Designing a Minibinder Against a Carrier Domain, One Mutation at a Time

The target is a carrier domain-containing protein from Actinomycetes, and the sequence shown may be only one domain of it. Carrier domains hold reaction intermediates on a flexible attached arm and pass them between enzymes.

Target sequence: MPFTPEDEQRVHSLPKAEREIVLERIVLREFRVQLLMEESDELSVDENYFDLGLGSLQLTEVKEHLEQSFGCEVDTTLLFNNPTISQLLEHLDELITRSAGADRE

The binder is a minibinder of 87 residues, built from strands and a long helix.

Starting binder sequence: SSYPLEILDEKIEVFLDEDGEISEIIFSLFVKFGEEINVSADVTVEDGKITDLDLQYEEDIEDNALYGLLFYSVVKKSKRIIKEYNQ

The starting design lays its helix 1 across two helical stretches of the target, one running from S56 to E64 and the other from T76 to N81. Most of the contact comes from that one binder helix. Near its beginning, binder N64 rests against target F80 and N81, while binder A65 sits on target T77 and forms a hydrogen bond to target N81 through its backbone. Binder Y67 covers target F80, and binder L69 meets target T76. Further along, binder F71 fills the space around target S56, L57 and T60, and its neighbor Y72 lies over target T60, K63 and E64. Binder K79 forms salt bridges with target E61 and E64. Away from the helix, binder I50 on strand 4 presses against target L57.

The surface is therefore mixed: greasy patches at L57 and F80, small threonines between them, and a charged edge at E61, K63 and E64. Both the structures and the effects on binding described here come from calculation; none of them was measured at the bench. Each step alters the incumbent, the best design so far, and replaces it only if the prediction improves. Before reading on at each mutation, it is worth pausing to guess the result.

The first step is F71I, in the middle of binder helix 1, and it is predicted to be severely damaging. F71 packs against target S56, L57 and T60. Isoleucine keeps only faint contact with S56 and T60 and loses L57 altogether. The likely reason is size: isoleucine is greasy too, but it lacks the broad aromatic ring that covers this patch. The starting design remains the incumbent.

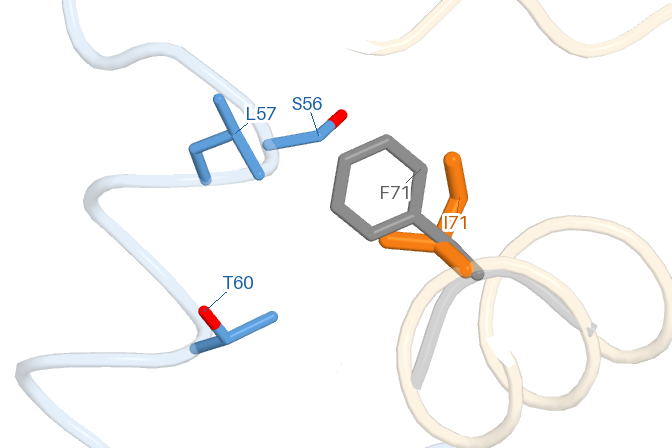
Close-up of F71I, with the old side chain in gray, the new one in orange and target residues S56, L57 and T60 in blue. Only one of the repeated predictions is pictured each time, with dashes for its possible hydrogen bonds; the discussion ignores those that don't recur across predictions.

The next step, A65H, changes a small residue near the start of the same helix, and it also underperforms in silico by a wide margin. In the incumbent, A65 nestles against target T77 while its backbone bonds to target N81. With histidine there, the model no longer settles on a trustworthy placement at this site. Histidine is much larger than alanine, so crowding is a reasonable inference. The incumbent stays as it was.

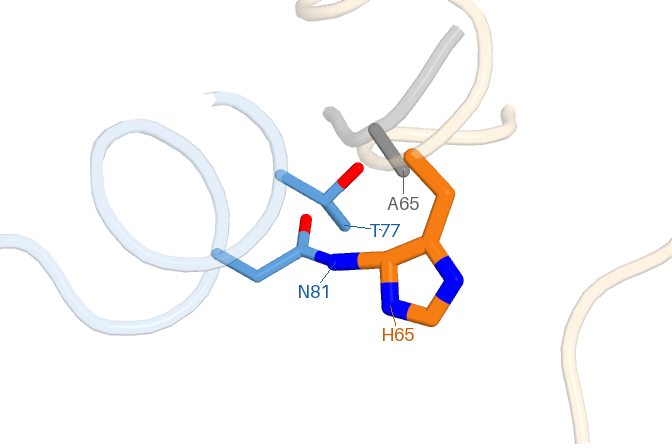
Close-up of A65H, with target residues T77 and N81.

F71L/Y72F alters two neighboring helix residues together and is predicted to be damaging, though less drastically than the two steps before it. Leucine at 71 still packs on target S56 and T60 and adds F80, but it gives up L57. Phenylalanine at 72 keeps T60 and K63, loses E64, and reaches T76, L79 and F80. Elsewhere, binder L53 now packs on target L57. Contact is rearranged rather than simply lost, so the contacts don't explain the decline, and the pair can't be separated. The starting design is kept.

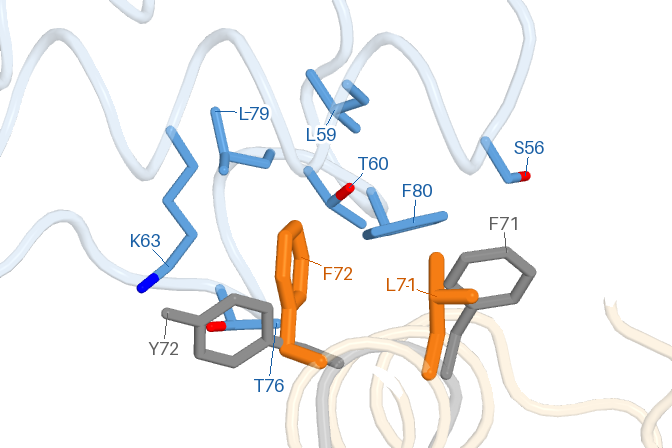
Close-up of F71L and Y72F, with target residues S56, L59, T60, K63, T76, L79 and F80.

D52Q/Y67H pairs a strand 4 residue with a helix residue, and the outcome is strongly damaging by prediction. D52 makes only slight contact with target L57, whereas Y67 packs firmly on target F80. After the change, neither new side chain has a reliably predicted position against the target. Histidine is smaller and more polar than tyrosine, which may make it a poorer cover for a greasy phenylalanine, but D52Q changed at the same time and its share is unknown. The incumbent is unchanged.

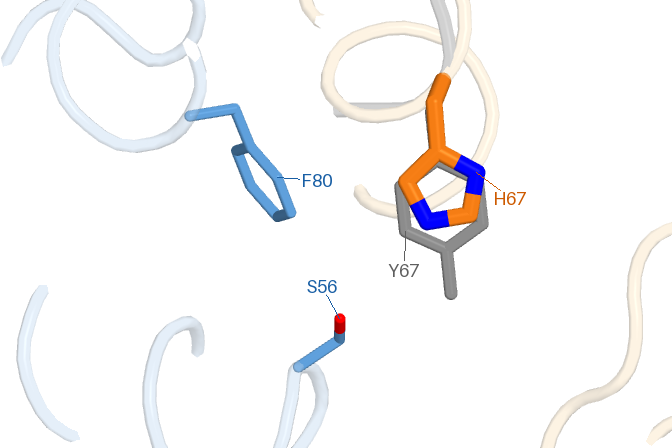
Close-up of Y67H, with target residues S56 and F80.

L66F, on binder helix 1, is predicted to be advantageous. Neither the original leucine nor the new phenylalanine makes steady contact with the target, so the interface contacts don't explain the gain. What can be said is that one greasy side chain has replaced another, with an aromatic ring added. L66F is carried forward, and the design containing it becomes the incumbent.

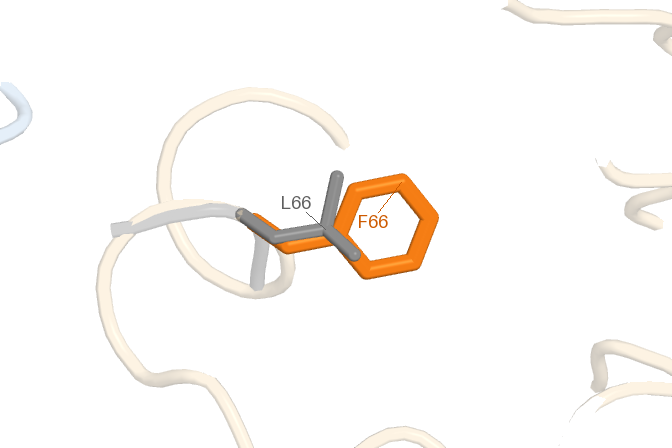
Close-up of L66F, with no target residue close enough to be drawn.

I50T/N64T places threonine at two contact positions, one on strand 4 and one on helix 1, and it underperforms the incumbent in silico. T50 still packs on target L57, as I50 did. T64 still packs on target F80 and gains a hydrogen bond to target N81, and the backbone of binder A65 bonds to N81 as well. On paper the interface has gained polar contacts, yet the prediction is worse. Threonine is less greasy than isoleucine, which could weaken the cover over L57, but the two mutations came together and the blame can't be assigned. Neither is kept.

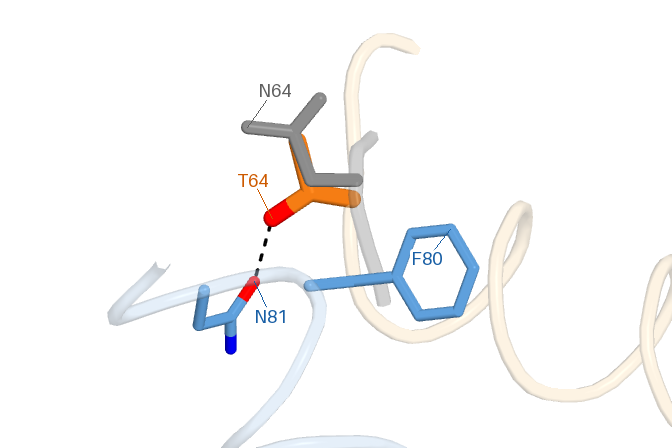
Close-up of N64T, with target residues F80 and N81.

L53V/E58D makes two conservative changes, one on strand 4 and one in the loop that follows, and it outperforms the incumbent in silico. Valine is a slightly smaller greasy residue than leucine, and aspartate keeps glutamate's negative charge on a shorter side chain. None of these four side chains touches the target steadily. The one recorded gain is elsewhere, where the backbone of binder A65 forms a hydrogen bond to target N81. That bond may contribute, but the contacts alone don't settle the matter, and neither mutation can claim the credit. Both are carried forward, alongside L66F.

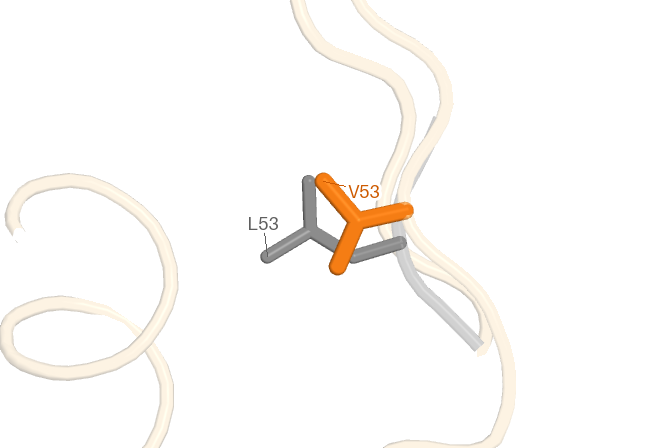
Close-up of L53V, with no target residue close enough to be drawn.

P4K/Y72F combines a loop change with a second look at position 72, and it is predicted to be damaging. Residue 4 has no steady target contact before or after. Y72 packs on target T60, K63 and E64; F72 gives up E64 but spreads over L59, T60, K63, T76, L79 and F80. Binder Y67 also gains contact with target S56, and binder K79 with target E64, while the backbone bond from A65 to N81 disappears. Wider contact has not brought a better prediction, and the loss of that bond is only a possible reason. With two mutations involved, Y72F can't be judged alone. The incumbent keeps P4 and Y72.

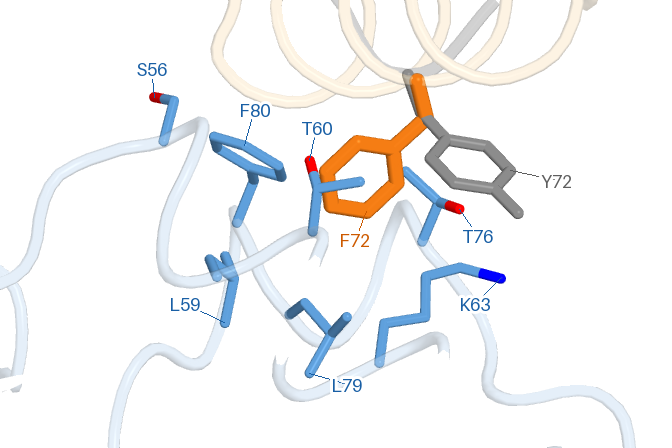
Close-up of Y72F, with target residues S56, L59, T60, K63, T76, L79 and F80.

G68L puts a greasy side chain where helix 1 has only glycine, and the prediction is much worse. G68 lies close to the target, lightly touching T76 and F80. Once leucine is there, the modelled interface loses its confident placement. The simplest inference is that there is little room for a side chain at this point. Glycine stays.

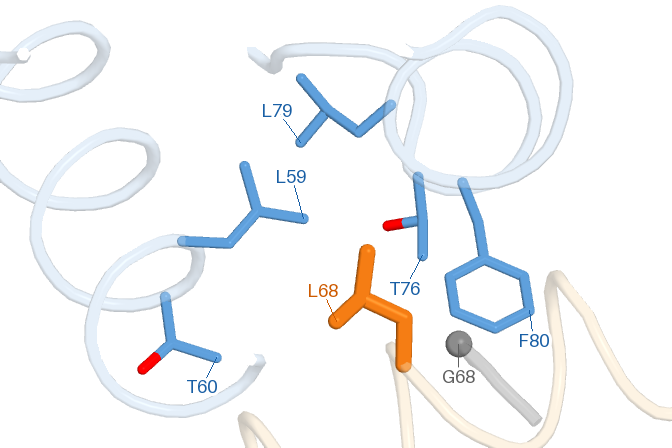
Close-up of G68L, with target residues L59, T60, T76, L79 and F80.

S40N, on strand 3 of the binder, leaves the prediction essentially unchanged. Serine and asparagine are both polar and uncharged, and neither makes steady contact with the target, so a neutral result is unsurprising. The mutation is tolerated but not adopted, because it brings no improvement.

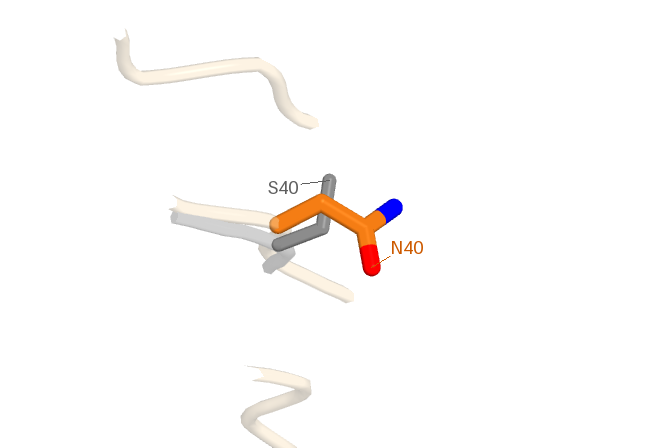
Close-up of S40N, with no target residue close enough to be drawn.

Q56S, on strand 4, is likewise predicted to be neutral. Glutamine gives way to a shorter polar residue, and again neither one steadily touches the target. The incumbent continues with Q56.

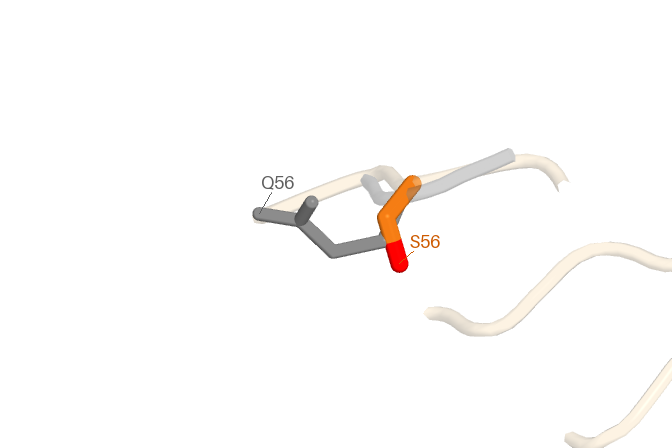
Close-up of Q56S, with no target residue close enough to be drawn.

G68W returns to the helix glycine with the largest of the natural side chains, and it is predicted to be severely damaging. The light contacts of G68 with target T76 and F80 give way to an interface the model can't place with confidence. Leucine and tryptophan differ greatly in size and shape, yet both fail badly in the prediction, which fits the inference that this spot lacks room. G68 is retained.

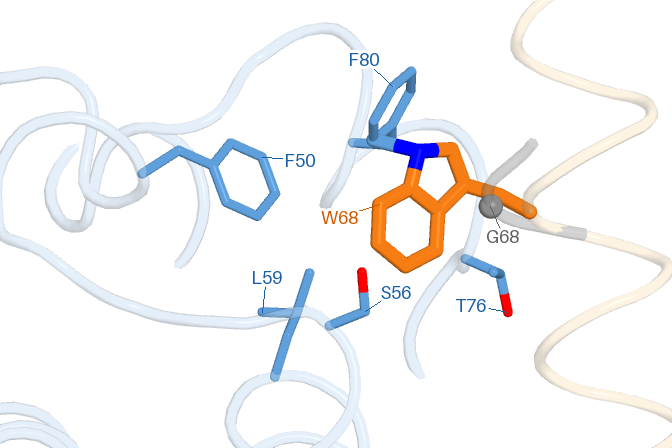
Close-up of G68W, with target residues F50, S56, L59, T76 and F80.

Y72V, tried alone on helix 1, is predicted to be advantageous. Tyrosine packs on target T60, K63 and E64; valine touches only K63 among these, and adds T76. Around it, binder Y67 trades a hydrogen bond to target S56 for packing against the same residue, binder F71 loses T60, and binder K79 gains packing on target E64. The improvement arrives with less contact from residue 72 itself, so a smaller greasy side chain may simply fit better here. It also shows that tyrosine's hydroxyl isn't essential at this position. Y72V joins the incumbent.

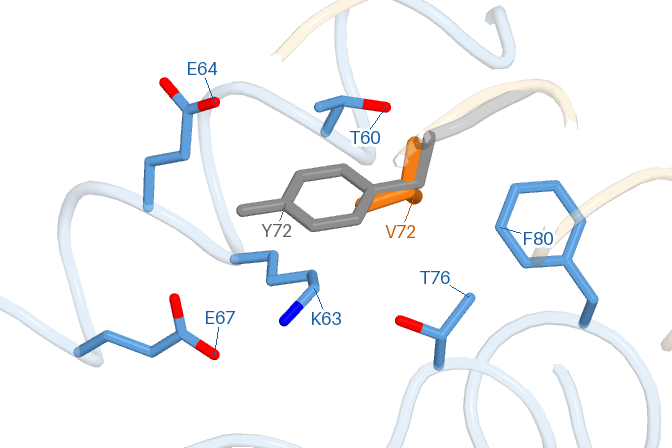
Close-up of Y72V, with target residues T60, K63, E64, E67, T76 and F80.

L69F, a little earlier on the same helix, is predicted to be damaging. L69 packs on target T76, while phenylalanine only grazes it. Both side chains are greasy, so the difference probably lies in size and shape, with the bulkier ring fitting less well beside the small threonine. L69 remains in the incumbent.

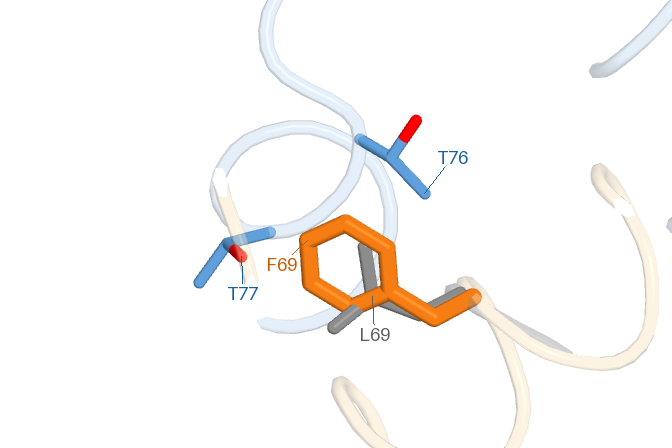
Close-up of L69F, with target residues T76 and T77.

S2V, in the loop at the start of the binder, makes no real difference in the prediction. Serine has only a passing contact with target T77, and valine has none that lasts. Losing so slight a touch appears to cost little. The incumbent keeps S2.

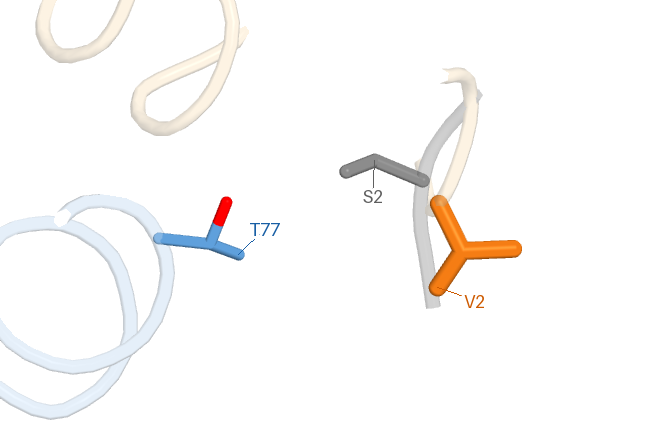
Close-up of S2V, with target residue T77.

I50R, on strand 4, is predicted to be damaging. I50 packs on target L57, but arginine only brushes L57 and E61. Binder K79 also loses its salt bridge with target E61 and its packing on target E64. A positive charge near E61 might sound attractive, yet here it seems a poor exchange for greasy cover over L57, and it may compete with K79 for the same acid. I50 stays.

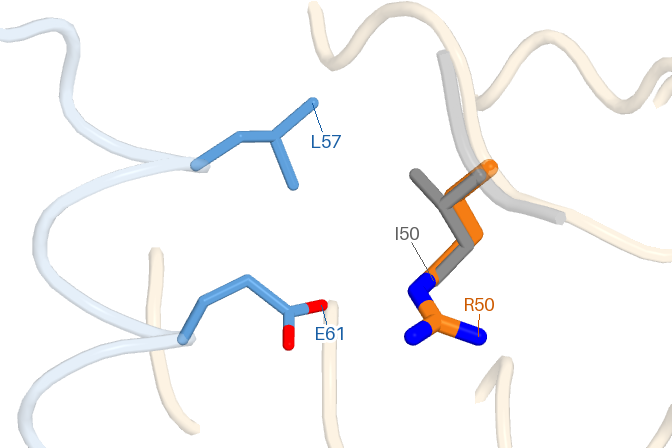
Close-up of I50R, with target residues L57 and E61.

The overall best design is therefore the one carrying L53V, E58D, L66F and Y72V, and it is predicted to be far better than the starting design.

Final binder sequence: SSYPLEILDEKIEVFLDEDGEISEIIFSLFVKFGEEINVSADVTVEDGKITDVDLQYDEDIEDNAFYGLLFVSVVKKSKRIIKEYNQ

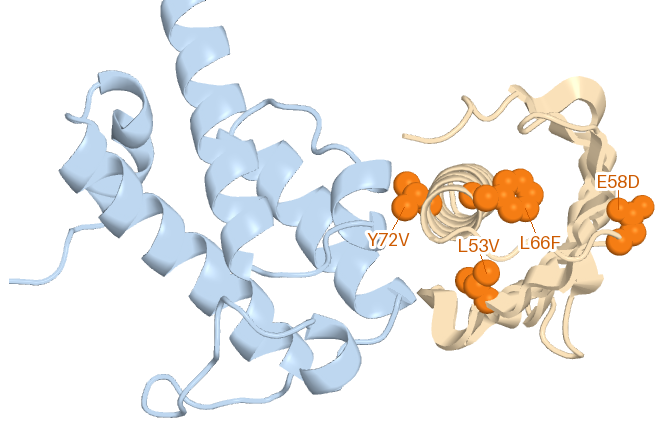
The whole final complex, with the target in pale blue, the binder in pale orange and the side chains that differ from the start shown as orange spheres.

What the predictions favor is a binder helix that is greasy, closely fitted and small where it runs nearest the target. Position 71 wants phenylalanine over target S56 and L57: isoleucine alone did far worse, and leucine did worse in company with Y72F. Position 67 appears to want tyrosine against target F80, though its histidine variant was tested only alongside D52Q. Leucine suits position 69, beside target T76, better than phenylalanine does. Position 72 favors valine over tyrosine near target K63 and T76, while phenylalanine did worse in both of its pairings.

Small residues matter as much as large ones. Position 65 favors alanine against target T77 rather than histidine, and position 68 favors glycine, since both larger side chains tried there were strongly damaging by prediction. On strand 4, position 50 calls for a greasy residue over target L57; arginine is disfavored, and threonine is doubtful because it was tried only with N64T. Binder K79, never mutated here, supplies a positive charge that pairs with target E61 and E64, and is best left without a competing positive charge nearby.

Positions away from the target deserve attention too. S40N and Q56S changed little, but L66F helped, as did L53V and E58D together, all without steady contacts of their own. The things to avoid are bulk at positions 65 and 68, charge over L57, and the assumption that more contact always means a better prediction.